# A minibinder against a Bacillus 2OG-Fe(II) oxygenase

The target is a 2OG-Fe(II) oxygenase from Bacillus, a member of an enzyme family that uses iron and 2-oxoglutarate to oxidize its substrates.

Target sequence, possibly one domain of the protein: MNAIEKEIVLFDGKNIYQDPYKHISVQKVLSPIHANEILNWLEHTDLFLRRNENNNKSNEFIVKDDNCPKDLSFLVSSKGLKFFKIQLEKLFQITFEDNFILSAVKHEPGDGTSIHSDYANIHERSQNFFTHRFLVYLNRQWSEEDGGMLGLFASKDSSSLIKVISPLHNTGIGIAFGKNSHHAVGKICNGNRYSLVFTLKSMDGCYEEEIQRSI

Starting binder, 91 residues: MTEEEKKEVEFGKLNRRLLAIVNNAMDDLPAVTPEIKKELIQLVQQVYLAETKEELISIGERAVKVLEKVPGAEKTIERVKEVIERLKAIQ

The predicted pose of the binder on its target:
């Protein structure tokens, strides 16, 4: 592994949880300097495109070679992407396909999502099918009153909330999707909220819950 | 912003603050038992669904009683009480 990527991509303070479903957390994903540099880029770029679909409002763009600043090239280089993938494979304890999507997301006041699972029925799985997602939160200063916490639900019923995840700067949250991976982003009430989003597919080509195990 | 809009914004801020306080107590307070954790999860659910300041005040008061059972929760209790006082100040 290249020493530069190891100094930038830290993945410190890792935890795995199973309730209400498999999810992971990371207390410090990147070097603080690079997390701040990415946030500064996202705050000033004009690359965001509005997504205004029913109960899912945000601004997004895919991070690519031709739109990424040169001093942030670790986000798009084969070495950097491979290092992210390896860290996520260790944390989720599963192997991912090499091709994953890195996007940037911005939530404005009023934005958020309804409860959803991101589950795709077998007949609806396209070439964009994915099984896992990992987010790196990038926020200059967040307080509870600003909103935008990620809710993890035991069912699609809003009364089934089990925990919330605060979108603290340079922290990470990952979800293994499945039929019951219900979650929602609470409404943003103050300021903008940025994240990097890794969208991954298991090497098995299916959700973890669909992988049969020996009895 | 109208006075009614200001009240709705303040309620929303306090709802979210209380949600975070009760939720974080489950992991931040090492003395939380599995039984207390179940109570805190129920309170998280109630805070999430609360629609009025009266409901949220009542939930906050129950959260204080639950947290009083937890050694080392004094600062968390203080934060909940501050939310309750701010809720009461909304006319």
């Amino acid at each position: 592994m290249n020493a530069i990527e190891k100094e930038i991509v830290l993945f410190d303070g890792k935890n795995i949880y199973q309730d209400p479903y498999k999810h992971i957390s990371v207390q410090k994903v990147l070097s603080p300097i690079h997390a701040n540099e990415i946030l500064n880029w996202l705050e000033h770029t004009d690359l965001f495109l509005r997504r205004n679909e029913n109960n899912n409002k945000s601004n997004e763009f895919i991070v690519k070679d031709d739109n990424c600043p040169k001093d942030l090239s670790f986000l798009v280089s084969s070495k950097g992407l491979k290092f992210f993938k390896i860290q996520l494979e260790k944390l989720f304890q599963i192997t991912f396909e090499d091709n994953f999507i890195l996007s940037a997301v911005k939530h404005e006041p009023g934005d958020g999502t309804s409860i959803h699972s991101d589950y795709a029925n077998i007949h609806e799985r396209s070439q964009n099918f994915f099984t896992h997602r990992f987010l790196v939160y990038l926020n200059r200063q967040w307080s509870e009153e600003d909103g935008g916490m990620l809710g993890l639900f035991a069912s699609k019923d809003s009364s089934s909330l089990i925990k919330v995840i605060s979108p603290l700067h340079n922290t990470g949250i990952g979800i293994a999707f499945g039929k019951n991976s219900h979650h929602a982003v609470g409404k943003i009430c103050n300021g903008n909220r940025y994240s990097l989003v890794f969208t991954l597919k298991s090497m098995d080509g299916c959700y973890e819950e669909e992988i049969q195990r020996s009895i | 912003m109208t006075e009614e809009e200001k009240k709705e914004v303040e309620f929303g801020k306090l709802n979210r603050r209380l949600l975070a306080i009760v939720n974080n107590a489950m992991d931040d307070l090492p003395a939380v038992t599995p039984e207390i954790k179940k109570e805190l999860i129920q309170l998280v659910q109630q805070v999430y669904l609360a629609e009025t300041k009266e409901e949220l005040i009542s939930i906050g008061e129950r959260a204080v009683k639950v947290l009083e059972k937890v050694p080392g929760a004094e600062k968390t209790i203080e934060r909940v009480k501050e939310v309750i006082e701010r809720l009461k100040a909304i006319q």

The site on the target includes an acidic helix carrying Glu144 and Glu145, a loop running from Ser158 to Leu161, and a strand continuing through Ile162, Lys163 and Val164. Met149 and Phe153 add nonpolar surface. The binder faces this site with helices 1, 2 and 4.

All structures and outcomes here are computed predictions, and none comes from an experiment. Each round applies one or more changes to the template, the best design so far, and is judged against it.

## Helices 1 and 2 and the binder's amino terminus

Round 1 makes p.Leu14Arg in helix 1, and computed binding goes down sharply. Leu14 only grazes the target's Glu145, and the arginine variant has no reliable placement on the target. A positive charge near an acidic patch looks attractive, but the leucine may matter more for the binder's own packing.

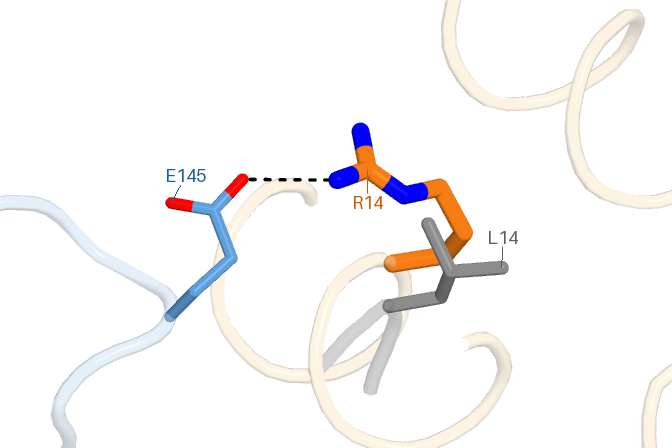
The change p.Leu14Arg near the target's Glu145, with the old side chain in gray, the new one in orange and target residues in blue. In every panel, a dashed line is a polar contact in that particular model; the text counts only contacts that most of the models share.

In round 2, p.Gln45Tyr in helix 2 is predicted to weaken binding greatly. Gln45 rests against the target's Ser159 and Leu161 and hydrogen-bonds to the backbone of both. With tyrosine, no convincing complex emerges. A slender amide suits an exposed backbone, and a bulky ring probably cannot reproduce that geometry.

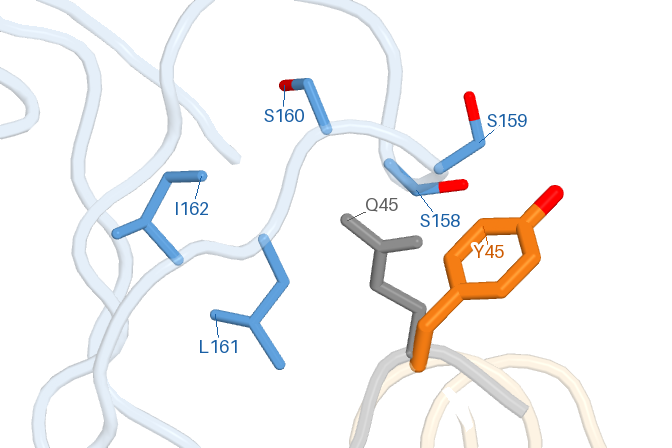
The change p.Gln45Tyr beside target residues Ser158 to Ile162.

Round 3 introduces p.Thr2Ser in the amino-terminal loop, and predicted affinity is higher. Neither residue makes a lasting contact with the target. Elsewhere, binder Arg16 gains packing against the target's Glu145, and binder Asn23 against its Lys163, but the contacts do not explain how losing a methyl group brings this about. Ser2 enters the template.

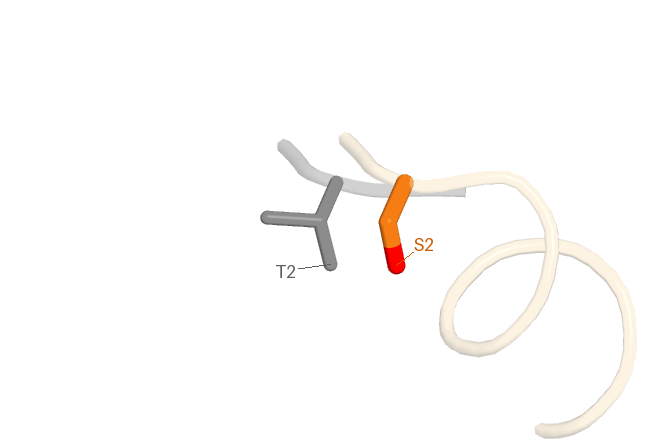
The change p.Thr2Ser, with no target residue near enough to be drawn.

With p.Arg17Asn in helix 1, round 4 is predicted to destabilize the complex severely. Arg17 lies against the target's Glu145 in the template, whereas the variant cannot be placed with confidence. Asparagine is short and neutral, so it plausibly lacks both the reach and the charge that suit this acidic surface.

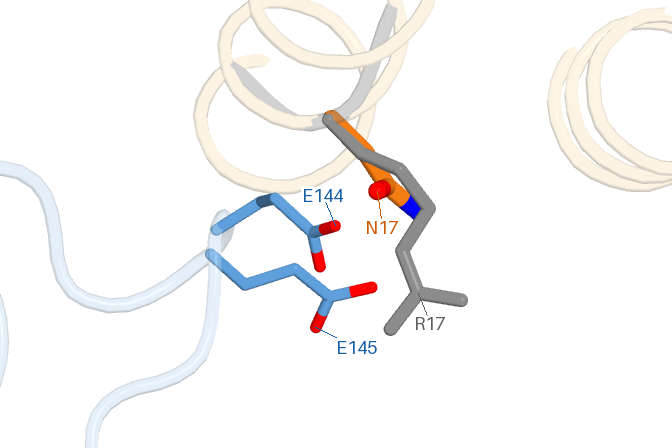
The change p.Arg17Asn, laid onto the template's pose, with the target's Glu144 and Glu145.

Round 5 tests p.Tyr48Phe in helix 2, and predicted affinity is far lower. Tyr48 nestles against the target's Phe153, Ser158 and Leu161, while the phenylalanine variant has no dependable binding mode. Only the hydroxyl is removed. It may suit the polar edge of this patch, although no hydrogen bond to the target is seen that would account for so large an effect.

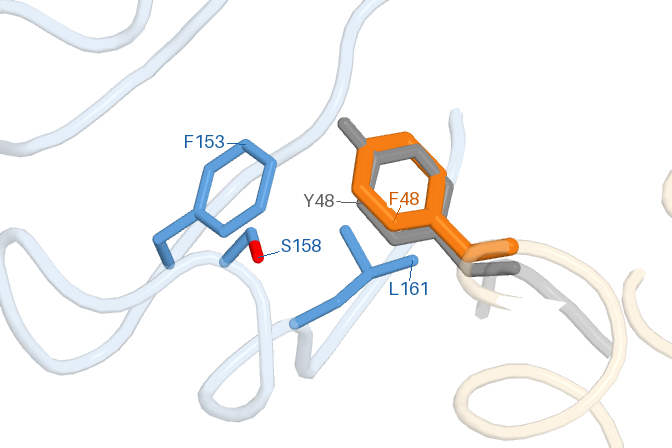
The change p.Tyr48Phe among the target's Phe153, Ser158 and Leu161.

## The rim near the target's Lys163, and helix 4

Round 6 brings p.Asp27Trp to helix 1, and computed binding goes up sharply. Asp27 forms a salt bridge with the target's Lys163, and tryptophan instead lies against that lysine. An exposed salt bridge often yields little net energy, and a broad ring covering the lysine's hydrocarbon stem may yield more in this setting.

The interface also shifts. Binder Ala20 gains contact with the target's Met149, and binder Lys37 pairs with the target's Asp19, while the packing of Arg16 against target Glu145 and of Ile41 against target Ile162 is lost. The gain may therefore reflect a wider adjustment. Trp27 is carried forward.

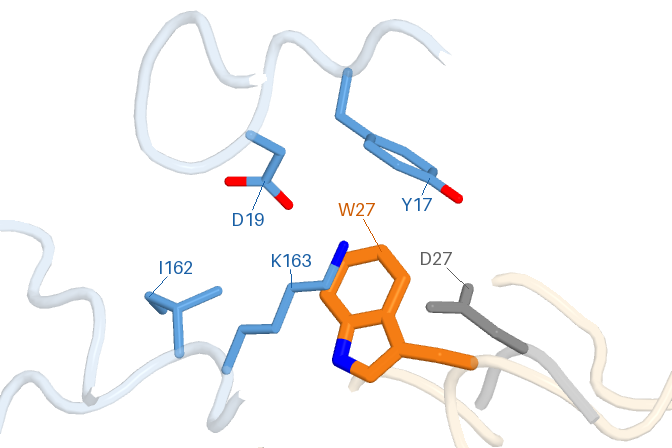
The change p.Asp27Trp with the target's Tyr17, Asp19, Ile162 and Lys163.

In round 7, p.Ala89Lys in helix 4 leaves predicted affinity essentially unchanged. Neither side chain engages the target steadily, which fits a position outside the interface. The template keeps Ala89.

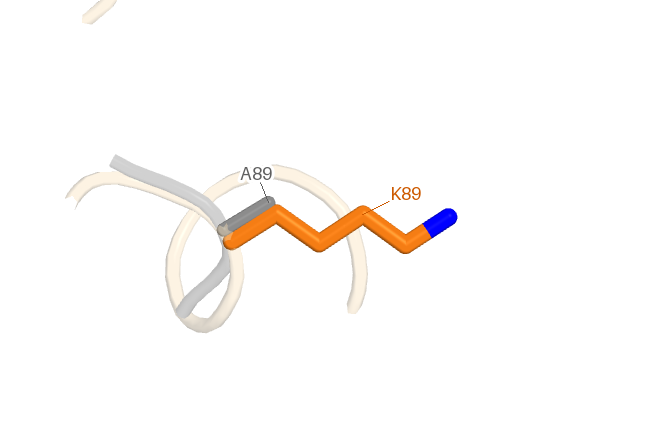
The change p.Ala89Lys, with no target residue close enough to appear.

## Opposite the target's serine loop and acidic helix

Round 8 combines p.Lys37His, p.Gln45Leu and p.Tyr48Asn in helix 2, and is predicted to impair binding severely. In the template, Lys37 pairs with the target's Asp19, Gln45 hydrogen-bonds to the backbone of its Leu161, and Tyr48 covers the patch around its Phe153. The variant finds no credible position. Leucine has no side-chain hydrogen bonding and asparagine offers little nonpolar surface, but the loss cannot be assigned to any one change.

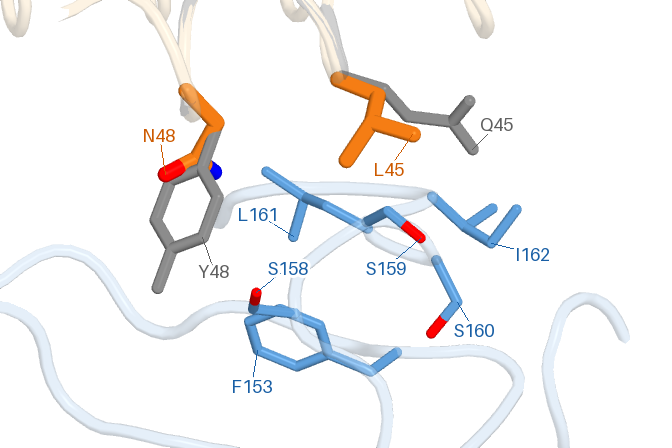
The changes p.Gln45Leu and p.Tyr48Asn, laid onto the template's pose, with the target's Phe153 and Ser158 to Ile162.

Round 9 makes p.Leu14Tyr in helix 1, and computed binding goes down. Leucine's glancing contact with the target's Glu145 disappears, and tyrosine finds no steady partner. Binder Lys13 gains a salt bridge to Glu145, and binder Arg16 gains a hydrogen bond to the target's Glu144 backbone and contact with its Met149. However, Arg17 loses its packing against Glu145, Ala20 leaves Met149, and Arg79 loses its salt bridge to Glu144. As with arginine in round 1, replacing this leucine may disturb how helix 1 is seated. Leu14 stays.

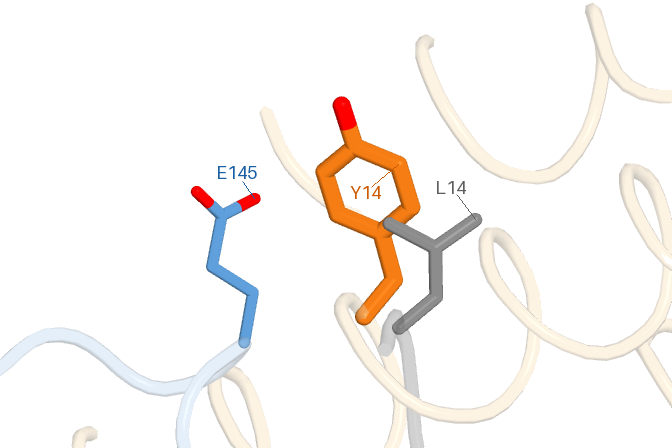
The change p.Leu14Tyr near the target's Glu145.

In round 10, p.Lys13Asn and p.Leu14Gln in helix 1 join p.Tyr48Leu in helix 2, and predicted affinity is much lower. Lys13 leans on the target's Glu145, Leu14 brushes it, and Tyr48 meets the target's Phe153, Ser158 and Leu161. The variant has no well-defined binding mode. It gives up a positive charge, a nonpolar side chain and an aromatic ring together, and any of these losses could contribute.

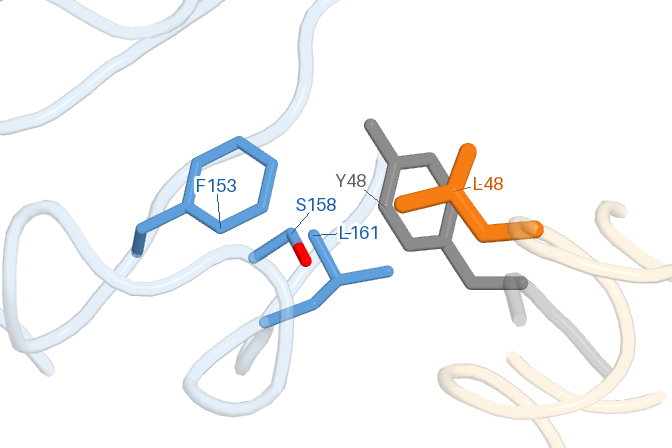
The change p.Tyr48Leu with the target's Phe153, Ser158 and Leu161.

Round 11 applies p.Ile41Asn and p.Leu49Ala in helix 2 with p.Arg79Lys in helix 4, a set predicted to weaken binding greatly. Ile41 lightly touches the target's Leu161 and Ile162, Leu49 rests on its Ser158 and Ser159, and Arg79 forms a salt bridge with its Glu144. No trustworthy arrangement remains after the changes. Reduced nonpolar surface or lysine's shorter reach could be responsible.

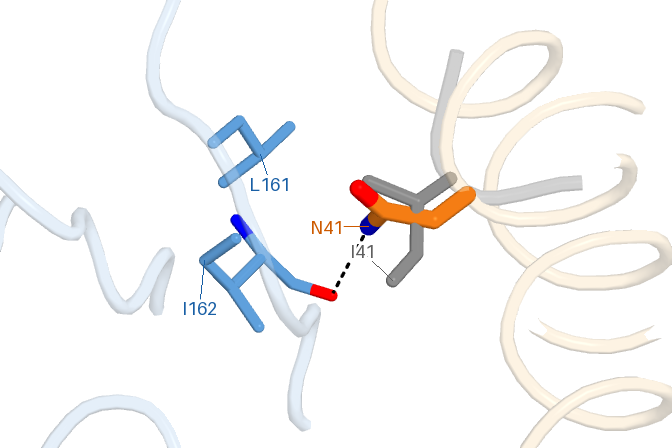
The change p.Ile41Asn beside the target's Leu161 and Ile162.

## Helix 1 between the target's strand and its glutamates

Round 12 makes p.Asn23Ser and p.Trp27Asp in helix 1 with p.Val47Thr in helix 2, and is predicted to strengthen binding. Ser23 keeps the hydrogen bond that asparagine makes to the backbone of the target's Val164, though not the packing against that residue. Asp27 restores the salt bridge to the target's Lys163 and also touches the target's Tyr17. Position 47 has no steady target contact before or after. Binder Met26 now lies against Lys163, and binder Ile41 regains the target's Ile162.

The smaller serine may let helix 1 settle differently, with methionine taking over tryptophan's packing role. No change is isolated, however, so this round does not show that aspartate is preferable to tryptophan. All three changes enter the template.

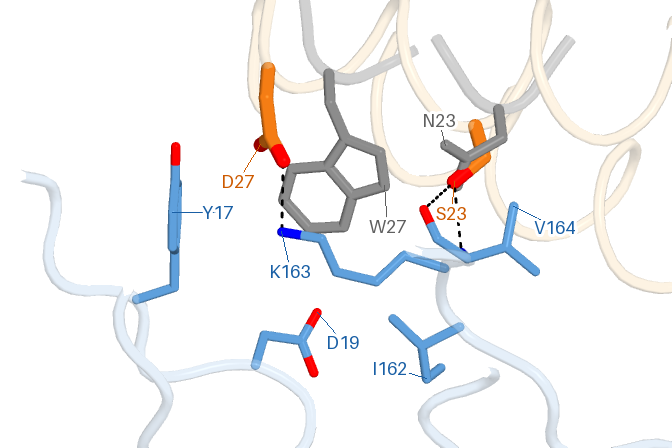
The changes p.Asn23Ser and p.Trp27Asp with the target's Tyr17, Asp19, Ile162, Lys163 and Val164.

With p.Arg17Lys in helix 1, round 13 leaves computed binding about level. Arg17 forms salt bridges with the target's Glu144 and Glu145, while lysine lies against both without those bridges. Set beside the asparagine of round 4, this suggests that a long, positive side chain matters more than exact pairing. The template retains Arg17.

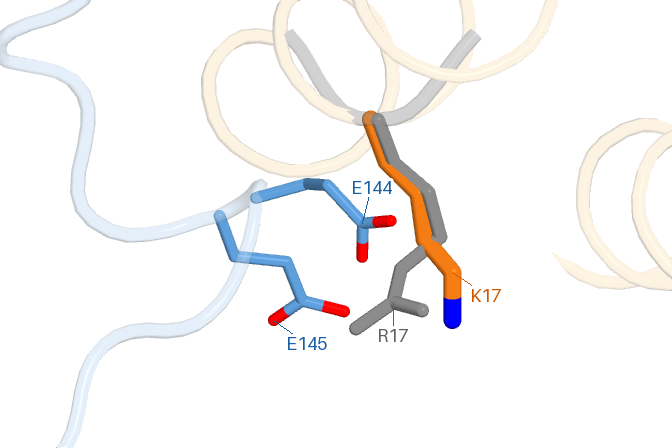
The change p.Arg17Lys facing the target's Glu144 and Glu145.

Round 14 joins p.Arg17Tyr and p.Leu19Ile in helix 1 to p.Arg86Tyr in helix 4, and is predicted to destabilize the complex greatly. Both arginines form salt bridges with the target's acidic helix, and Leu19 sits against its Val164. The variant's placement is uncertain. Removing two positive charges opposite the glutamates is a likely cause, although isoleucine's branching near the backbone may also fit the helix poorly.

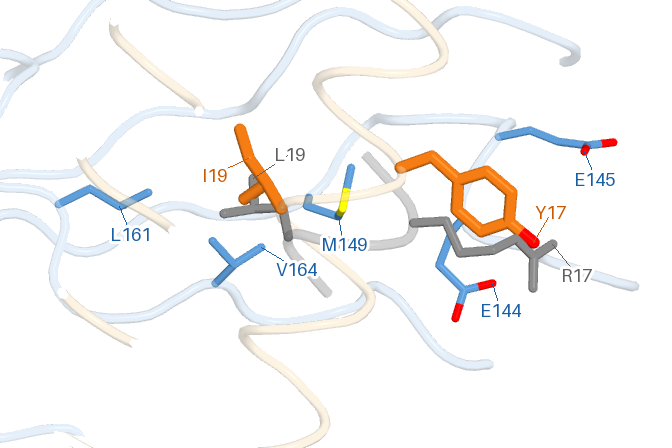
The changes p.Arg17Tyr and p.Leu19Ile with the target's Glu144, Glu145, Met149, Leu161 and Val164.

In round 15, helix 1 receives p.Arg16His, p.Leu19Ser and p.Asp27Glu, and computed binding goes down steeply. Arg16 hydrogen-bonds to the backbone of the target's Glu145 and touches its Cys189, Leu19 covers its Val164, and Asp27 meets its Tyr17 and Lys163. No reliable complex is obtained for the variant. Histidine has less reach, serine less nonpolar surface and glutamate an extra methylene, but their effects cannot be separated.

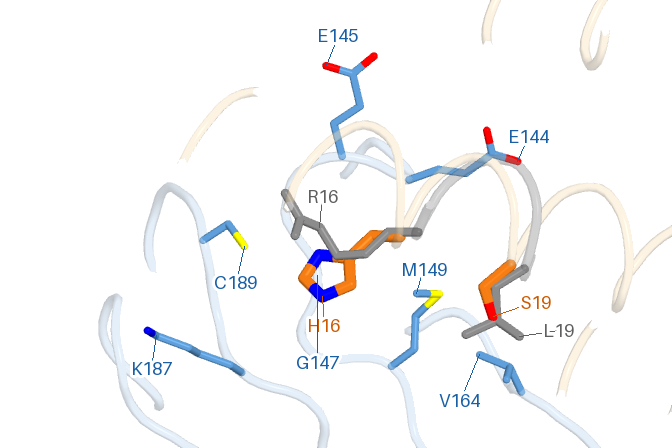
The changes p.Arg16His and p.Leu19Ser with target residues including Glu145, Met149, Val164 and Cys189.

Round 16 combines p.Arg16Leu and p.Ala20Leu in helix 1 with p.Leu49Tyr in helix 2, and predicted affinity is far lower. In the template, Arg16 bonds to the target's Glu145 backbone, Ala20 fits against its Glu144 and Met149, and Leu49 touches its Ser159. The variant cannot be positioned with any assurance. Leucine cannot replace arginine's hydrogen bond, and the larger residues at 20 and 49 may crowd the interface.

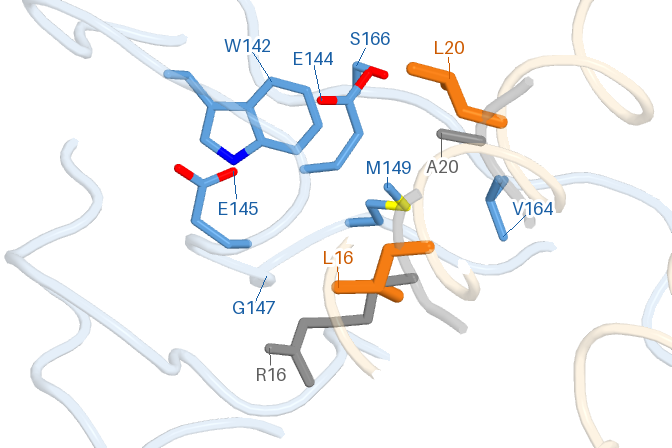
The changes p.Ala20Leu and p.Arg16Leu with target residues including Glu144, Glu145, Met149 and Val164.

## The interface as a whole

The best design is the template from round 12, whose predicted affinity is far higher than that of the starting binder and whose interface is modelled with confidence. It carries p.Thr2Ser, p.Asn23Ser and p.Val47Thr, with position 27 back at its original aspartate.

Final binder: MSEEEKKEVEFGKLNRRLLAIVSNAMDDLPAVTPEIKKELIQLVQQTYLAETKEELISIGERAVKVLEKVPGAEKTIERVKEVIERLKAIQ

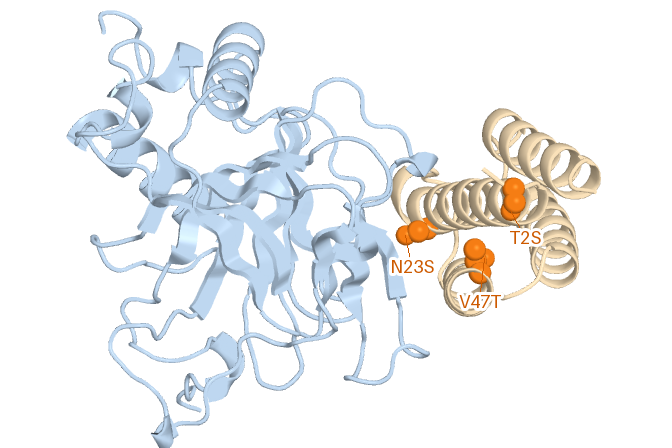
The final complex, with the target in pale blue, the binder in pale orange and the side chains that differ from the start as orange spheres.

Opposite the target's Glu144 and Glu145, the predictions favor long, positive side chains, supplied by binder Lys13, Arg16, Arg17, Arg79 and Arg86. Only position 17 is tested alone, and it accepts lysine but not asparagine. Along the target's strand, the favored design has a nonpolar Leu19, a small Ala20 and a backbone hydrogen bond from Ser23, whose benefit is seen only alongside Thr47. Position 27 can engage the target's Lys163 through either tryptophan packing or an aspartate salt bridge.

At the target's serine loop, the predictions favor the binder's Gln45 for backbone hydrogen bonding and Tyr48 with its hydroxyl intact, flanked by nonpolar Ile41, Val44 and Leu49. They also favor Ser2 and Leu14, despite little or no direct contact. They disfavor tyrosine at 45, arginine or tyrosine at 14, and combinations that strip positive charge or nonpolar surface from the binding face.